# A nanobody against a Bacillus TetR-family regulator

The target was a Bacillus protein containing a C-terminal domain of the Firmicutes type found in TetR transcriptional regulators. The site lay mostly on two helical stretches, roughly Asp15 to Glu27 and Gln66 to Gln81, with the loop residues Phe11 and Asp13 alongside. Nothing here was measured: every structure and every effect on binding is a computed prediction.

Target sequence: MVHRTTFYKHFEDKDALLAFGFEKYQEEASTIPLLDRLSKPFQVMEQFLHQKEISEIFESQIDDEQFSKFVHSHTREMKKQENQELNRICKSHTLPDELIIEFYSGVITTLSAWWFQKKKSVSAEEMDRYFQQMID

Starting nanobody, numbered sequentially along the chain: DVQLVESGGGVVQPGGSLRLSCVASGYIPNILSIGWYRQAPGKEREKVAHIYNPDIIEYADSAKGRFTISRDESKNTVYLQMNSLRPEDTAAYYCRALTREDFEFYWGQGTLVTVSS

The two are predicted to dock like this:
Amino acid sequence: MVHRTTFYKHFEDKDALLAFGFEKYQEEASTIPLLDRLSKPFQVMEQFLHQKEISEIFESQIDDEQFSKFVHSHTREMKKQENQELNRICKSHTLPDELIIEFYSGVITTLSAWWFQKKKSVSAEEMDRYFQQMID
Amino acid sequence: DVQLVESGGGVVQPGGSLRLSCVASGYIPNILSIGWYRQAPGKEREKVAHIYNPDIIEYADSAKGRFTISRDESKNTVYLQMNSLRPEDTAAYYCRALTREDFEFYWGQGTLVTVSS
Repeated sequence: MVHRTTFYKHFEDKDALLAFGFEKYQEEASTIPLLDRLSKPFQVMEQFLHQKEISEIFESQIDDEQFSKFVHSHTREMKKQENQELNRICKSHTLPDELIIEFYSGVITTLSAWWFQKKKSVSAEEMDRYFQQMID
Repeated sequence: DVQLVESGGGVVQPGGSLRLSCVASGYIPNILSIGWYRQAPGKEREKVAHIYNPDIIEYADSAKGRFTISRDESKNTVYLQMNSLRPEDTAAYYCRALTREDFEFYWGQGTLVTVSS
């Protein structure tokens, strides 16, 4: 029998534990259509961050810099899968890909920081509404 | 950037065995995880086996008991030993690595495995 706490205690490297959590998140998120992942990032994140193994890793082991790296990496992967959807969501078809990735990721990390500062007092659905207003 | 090159694919009879290799070259950053995915014709790409640093290994249910992942750090190589192959194992097999420094995913070009009766 493997307990959740025992499982995580087998990791000897914080980065390896975070990599495991990130890859699990990527696997689970891939079951959601790309457009929804791109346009509703907070609902998608909340859906999978409530799962026990993922939530313990991300809530207890991640700092702001690591979170920003995860958001950027995830955004780059989605951009590779769908060349035009991120441009459409950010309403820009002429900007360099790297700038679009930075902008999109920056909005998510900024809103995430504010949300935690407010003790997550609003729902993930409201955060996605704020996200849409900011990128509009 | 790290470059991943797969080899070892081929045509084999049901019940046969193959060993796939994934060699990492170029600038080789710290690799947090590395493993194998596969994509059968008309299907979504799916995980097969992964090694998380230091030595946590995870297998897909379809691979358990038949496939073994291992690595040789001195050769920057990860292997997938595939035994008791079945026609449904026919797919392109891809190596993927996640790096520590930039949390980036790197993919190989794939190697084709065909299991035919």

Each variant was built on and compared with the baseline, the best design up to that point. All substitutions were in the binder.

## Around the target's Glu23

A first look at Ser33→His, Tyr52→Arg and Arg96→Lys predicted much weaker binding. The original residues, one from each CDR loop, all met the target's Glu23: serine and tyrosine through hydrogen bonds, arginine through a salt bridge. Although positive charges can pair with glutamate, the variant could not be placed reliably on the target.

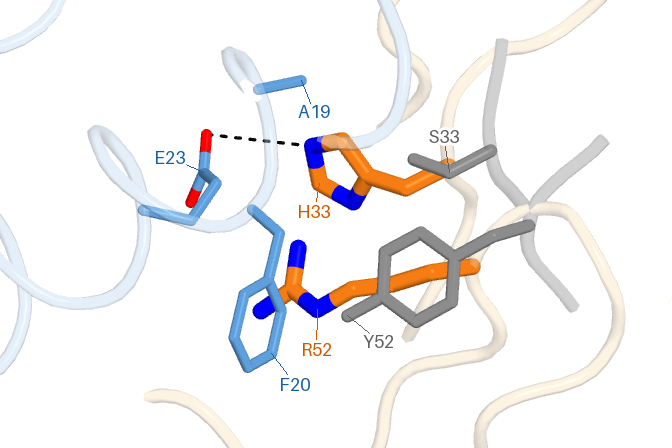
Tyr52→Arg and Ser33→His near the target's Ala19, Phe20 and Glu23, with old side chains gray, new ones orange and target residues blue. Dashes in these pictures mark polar contacts in a single prediction; the text counts only contacts that most of the models share.

The predicted effect of Tyr52→Leu, Asn53→Phe and Leu98→Arg was a large reduction in binding. Leucine lacked the hydroxyl that tyrosine could offer the target's Glu23, while arginine put a charge where Leu98 had rested against the target's Ala19, Phe22 and Glu23. Asn53 had only grazed the target. No dependable pose emerged.

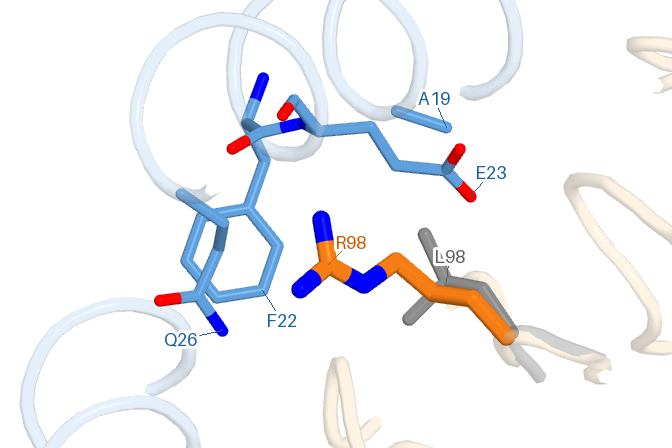
Leu98→Arg, overlaid on the baseline pose, near the target's Ala19, Phe22, Glu23 and Gln26.

For Ser33→His, Tyr52→Arg and Arg100→Lys, the computed verdict was strongly detrimental. Two hydrogen-bond partners of the target's Glu23 were replaced, as was the arginine bridging its Asp13 and Asp15. Lysine kept the charge but lacked the broad guanidinium group suited to spanning two carboxylates. The binding mode remained unresolved.

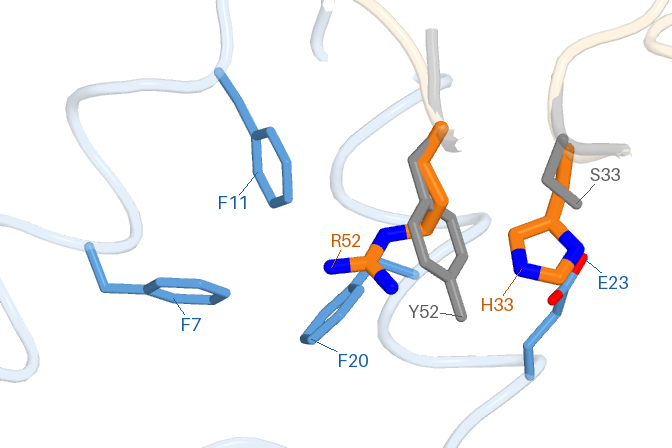
Tyr52→Arg and Ser33→His, overlaid on the baseline pose, near the target's Phe7, Phe11, Phe20 and Glu23.

With His50→Phe, Tyr52→Trp and Leu98→Ile, the binder was predicted to hold the target far less firmly. His50 had only brushed the target's Glu23, whereas Tyr52 and Leu98 had packed against it. Larger rings and a differently branched chain may have fitted poorly there, but no trustworthy complex was available to show it.

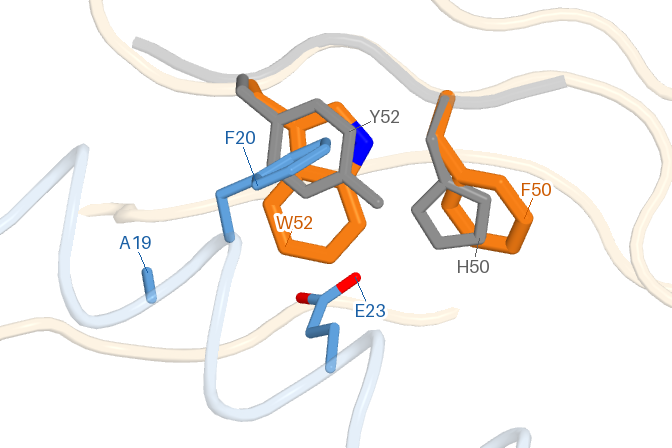
Tyr52→Trp and His50→Phe, overlaid on the baseline pose, near the target's Ala19, Phe20 and Glu23.

## The helix carrying the target's Ser73

Leu32→Val, Asp102→Asn and Phe103→Met appeared to help predicted binding, and this variant became the baseline. The shorter Val32 kept contact with the target's Asp15 and traded Ala19 for Ala16. Met103 retained packing on the target's Lys69 and a backbone hydrogen bond to Ser73, though it gave up Phe70. Asn102 lightly touched the same helix and shed a negative charge, plausibly useful against an acid-rich site.

Elsewhere, the binder's Tyr52 reached the target's Phe11, Asn53 gained a hydrogen bond to Asp13, and Lys47 formed a salt bridge with Glu23, while Leu98 left Phe22. The benefit could not be assigned to any one substitution.

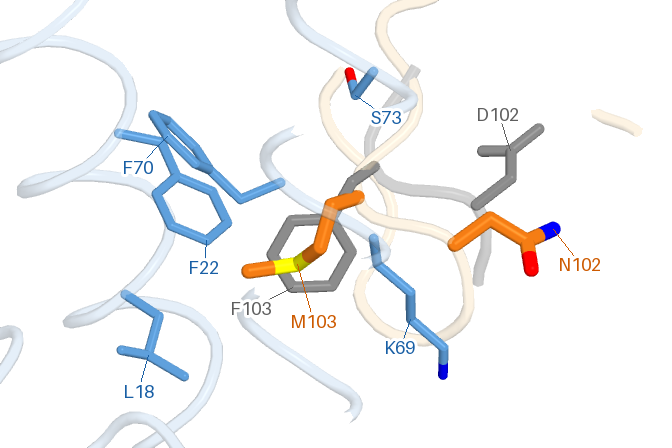
Phe103→Met and Asp102→Asn near the target's Leu18, Phe22, Lys69, Phe70 and Ser73.

The modelled effect of Ile56→Val, Glu58→Asp and Phe105→Ile was an improvement in binding, and all three were carried into the new baseline. Val56 still packed on the target's Phe7 and Phe11. Asp58 kept the salt bridge to the target's Lys24 and added packing against it, despite lying near the like-charged Glu27. Where Phe105 had been resting on the target's Glu77 alone, Ile105 also met Ser73 and His74.

The binder's Asn102 gained a backbone hydrogen bond to the target's Ser73. Smaller side chains may have let the surfaces settle together, outweighing lost contacts that included salt bridges from the binder's Lys47 to the target's Glu23 and from Glu104 to Arg76.

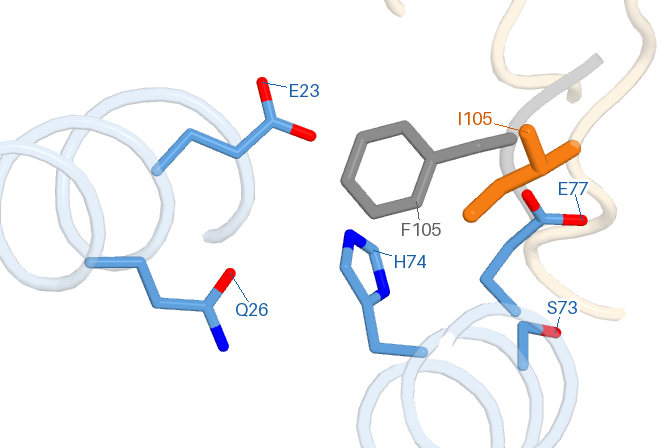
Phe105→Ile near the target's Glu23, Gln26, Ser73, His74 and Glu77.

## CDR1 and CDR2 along the target's Phe11 to Glu27

Asn30→Asp, Ser33→Ile and Asp55→Gly seemed to hurt predicted binding severely. None of these positions had a lasting target contact in the baseline, yet the variant found no reliable placement. The contacts did not explain this; altered loop shape was one possibility.

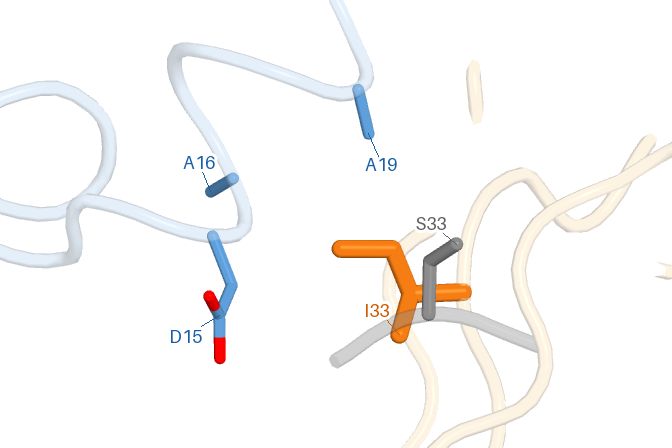
Ser33→Ile near the target's Asp15, Ala16 and Ala19.

Tyr52→Trp, Leu98→Phe and Ile105→Leu brought a steep reduction in predicted binding. Trp52 still packed on the target's Phe11 and Phe20 but lost the hydrogen bond to Glu23. Phe98 moved from the target's Phe70 to Ala19 and Phe22, and Leu105 kept only Glu77. The binder's Asn53 also released the target's Asp13, suggesting that extra hydrophobic bulk was a poor exchange for polar contacts.

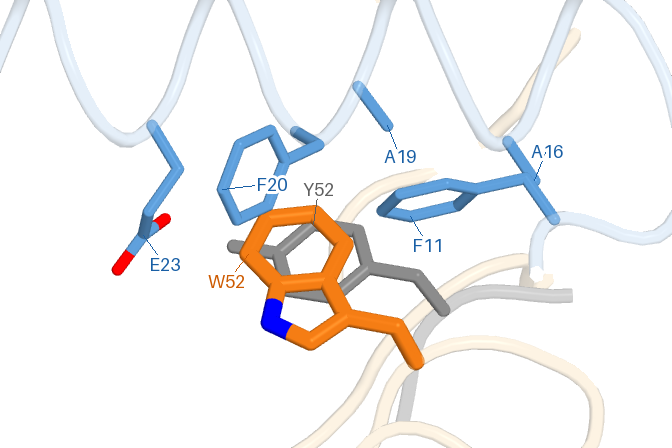
Tyr52→Trp near the target's Phe11, Ala16, Ala19, Phe20 and Glu23.

The computed verdict on Asn53→Ala, Arg96→Phe and Asn102→Tyr was highly unfavorable. Alanine could not replace the amide of Asn53 in hydrogen bonding to the target's Asp13, nor could phenylalanine form a salt bridge with its Glu23. Those losses were plausible causes, although the pose was too uncertain to check.

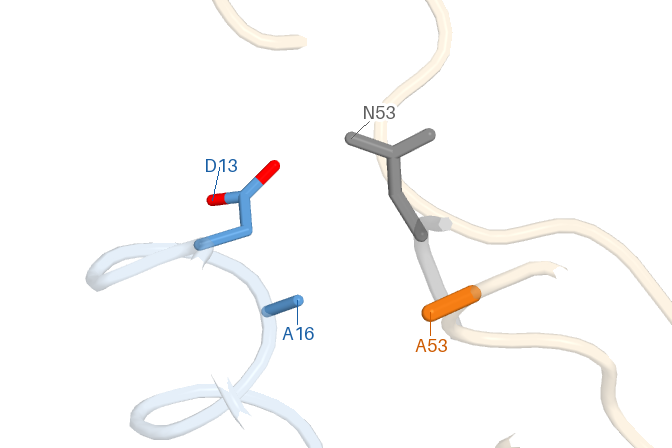
Asn53→Ala, overlaid on the baseline pose, near the target's Asp13 and Ala16.

With Tyr52→Phe, Asp58→Tyr and Asn102→Ile, the modelled hold on the target was much looser. Phenylalanine preserved the ring but removed the hydroxyl available to the target's Glu23, and Tyr58 had no charge to pair with its Lys24. With no credible pose and three simultaneous changes, the hydroxyl's own worth remained unknown.

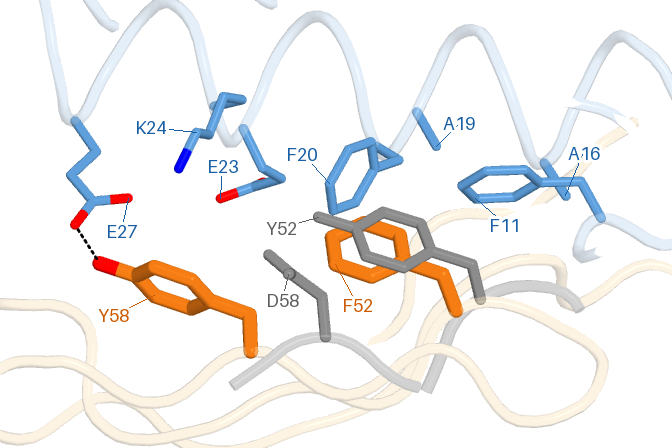
Tyr52→Phe and Asp58→Tyr near the target's Phe11, Ala19, Phe20, Glu23, Lys24 and Glu27.

Asp58→Tyr, Leu98→Phe and Arg100→Asn looked very damaging to predicted binding. Tyr58 packed on the target's Phe7 instead of Phe20 and Lys24, and Phe98 again left Phe70. Asn100 hydrogen-bonded to the target's Asp15, but arginine's salt bridges and its backbone bond to Gln66 were gone. New contacts with the target's Glu23 apparently could not repay the lost charge pairs.

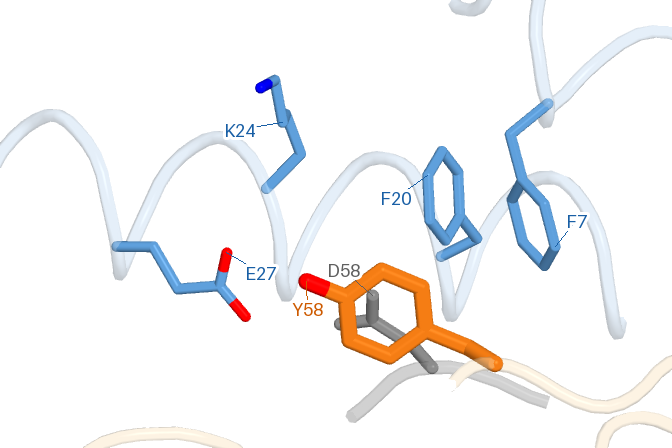
Asp58→Tyr near the target's Phe7, Phe20, Lys24 and Glu27.

Against the baseline, Tyr52→Arg, Asp58→Gly and Arg96→Lys sharply reduced predicted binding. Glycine left nothing to pair with the target's Lys24, and both partners of its Glu23 were altered. No convincing complex formed, so supplying positive charge near that glutamate again seemed insufficient.

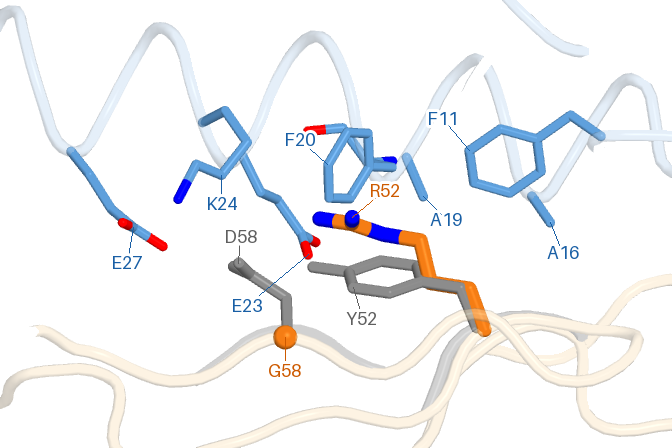
Tyr52→Arg and Asp58→Gly, overlaid on the baseline pose, near the target's Phe11, Phe20, Glu23, Lys24 and Glu27.

## CDR3 beside the target's Phe70

Asn53→Leu, Leu98→Trp and Asn102→Glu were computed to be markedly detrimental. Trp98 kept the target's Phe70 and added Ala19 and His74, but Leu53 lost the hydrogen bond to Asp13 and Glu102 the backbone bond to Ser73. The binder's Arg100 also lost its bond to the target's Gln66, so the larger ring may have displaced its neighbors in CDR3.

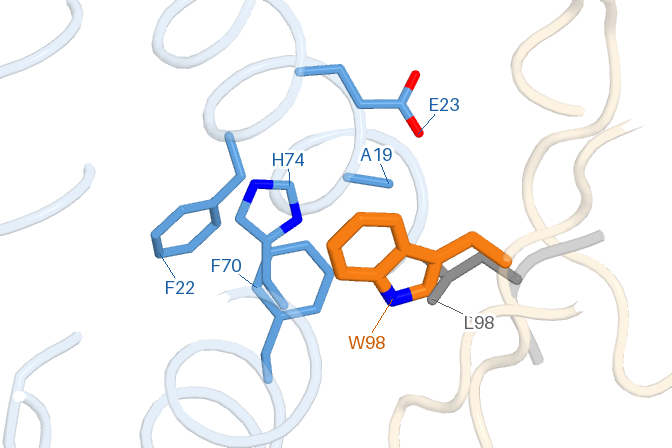
Leu98→Trp near the target's Ala19, Phe22, Glu23, Phe70 and His74.

With Ile57→Met, Leu98→Ile and Asn102→Gln, the binder was expected to grip far less firmly. Met57 merely skimmed the target's Phe7, and Ile98 added Ala19 and Glu23 to its Phe70 contact. Gln102 lost the backbone bond to the target's Ser73, hinting that this side chain influenced the loop's position. Like charges also approached, including the binder's Lys47 and the target's Lys24.

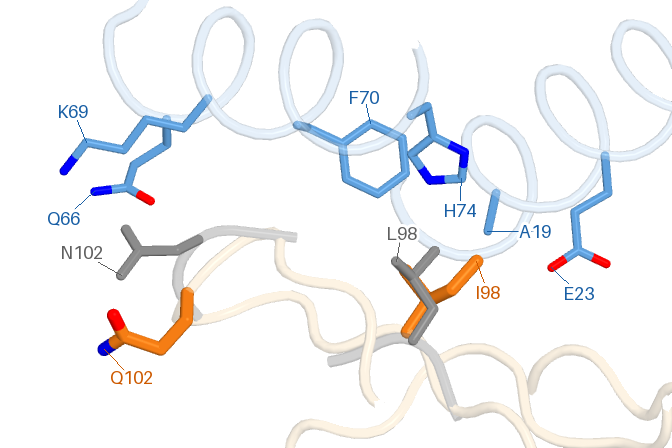
Leu98→Ile and Asn102→Gln near the target's Ala19, Glu23, Gln66, Lys69, Phe70 and His74.

## The patch around the target's Ala16 and Ala19

Tyr52→Arg, Val56→Gly and Asn102→Ser appeared to weaken predicted binding greatly. Arg52 did form a salt bridge with the target's Glu23, but it lost Phe11, while Gly56 gave up both Phe7 and Phe11. Ser102 no longer bonded to the target's Ser73. The binder shifted, breaking its links to the target's Asp13 and Lys24, perhaps because its hold on the aromatic patch had loosened.

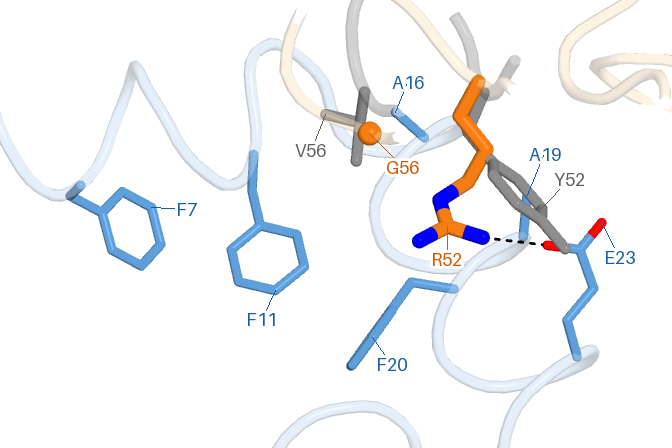
Tyr52→Arg and Val56→Gly near the target's Phe7, Phe11, Ala19, Phe20 and Glu23.

The predicted effect of Val32→Arg, Tyr52→Met and Asn102→Met was a major loss of binding. Arginine could in principle pair with the target's Asp15, but it was much longer than the valine nestled against Asp15 and Ala16. Met52 offered neither ring nor hydroxyl. The model settled on no clear pose.

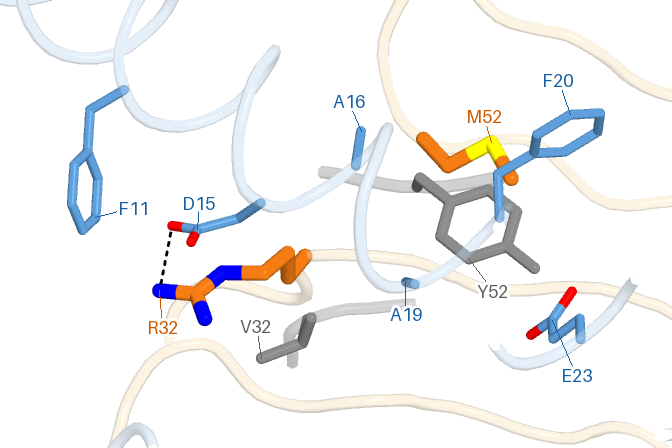
Tyr52→Met and Val32→Arg near the target's Phe11, Asp15, Ala16, Ala19, Phe20 and Glu23.

For Val32→Tyr, Leu98→Tyr and Arg100→Asn, the modelled verdict was heavily detrimental. Large rings replaced aliphatic contacts with the target's Asp15, Ala16 and Phe70, and the charge serving its Asp13 and Asp15 disappeared. Crowding and lost attraction were both plausible, but the variant's position remained uncertain.

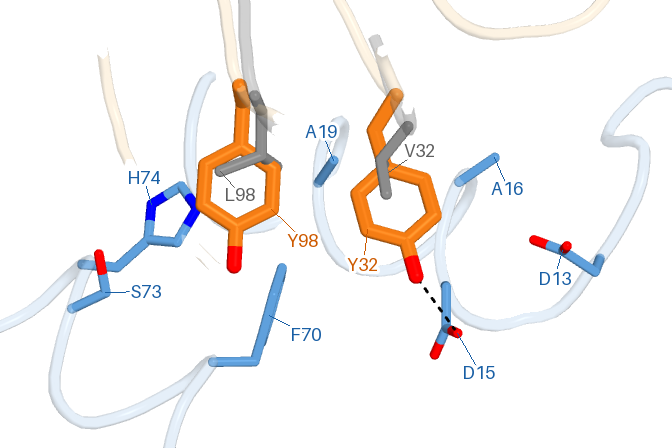
Val32→Tyr and Leu98→Tyr near the target's Asp13, Asp15, Ala16, Ala19, Phe70, Ser73 and His74.

## What this surface asked of a binder

The best design combined Leu32→Val, Ile56→Val, Glu58→Asp, Asp102→Asn, Phe103→Met and Phe105→Ile. It was predicted to bind far better than the start, with moderate confidence in its interface.

Final sequence: DVQLVESGGGVVQPGGSLRLSCVASGYIPNIVSIGWYRQAPGKEREKVAHIYNPDVIDYADSAKGRFTISRDESKNTVYLQMNSLRPEDTAAYYCRALTRENMEIYWGQGTLVTVSS

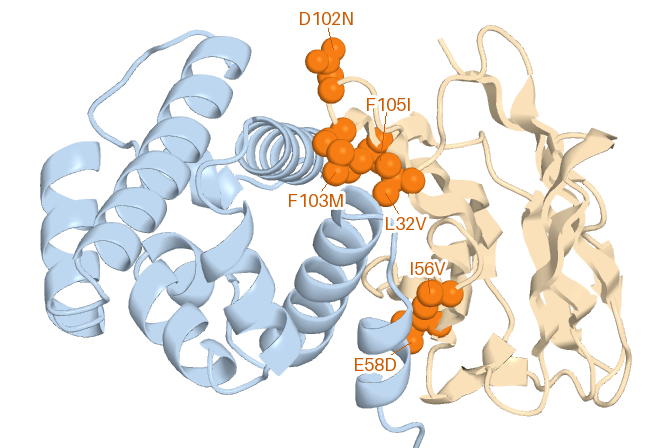
The final complex, with the target pale blue, the binder pale orange and side chains differing from the start shown as orange spheres.

Since no substitution was tested alone, these preferences were inferred from combinations. The predictions favored matched charges: the binder's Arg96 with the target's Glu23, Arg100 with Asp13 and Asp15, Asp58 with Lys24, and the framework Lys47 with Glu27. They favored tyrosine at binder position 52, whose ring could pack on the target's Phe11, Ala19 and Phe20 while its hydroxyl served Glu23. Asparagine suited binder positions 53 and 102, which bonded to the target's Asp13 and, through the backbone, Ser73.

For packing, the predictions favored modest nonpolar side chains: the binder's Val32 on the target's Asp15 and Ala16, Val56 on Phe7 and Phe11, Leu98 and Met103 around Phe70, and Ile105 along Ser73, His74 and Glu77, beside the framework Trp107. They argued against bulky residues at binder positions 32 and 98, against replacing Tyr52 or either arginine, and against trading the hydrogen bonds and salt bridges of CDR2 for more hydrophobic surface.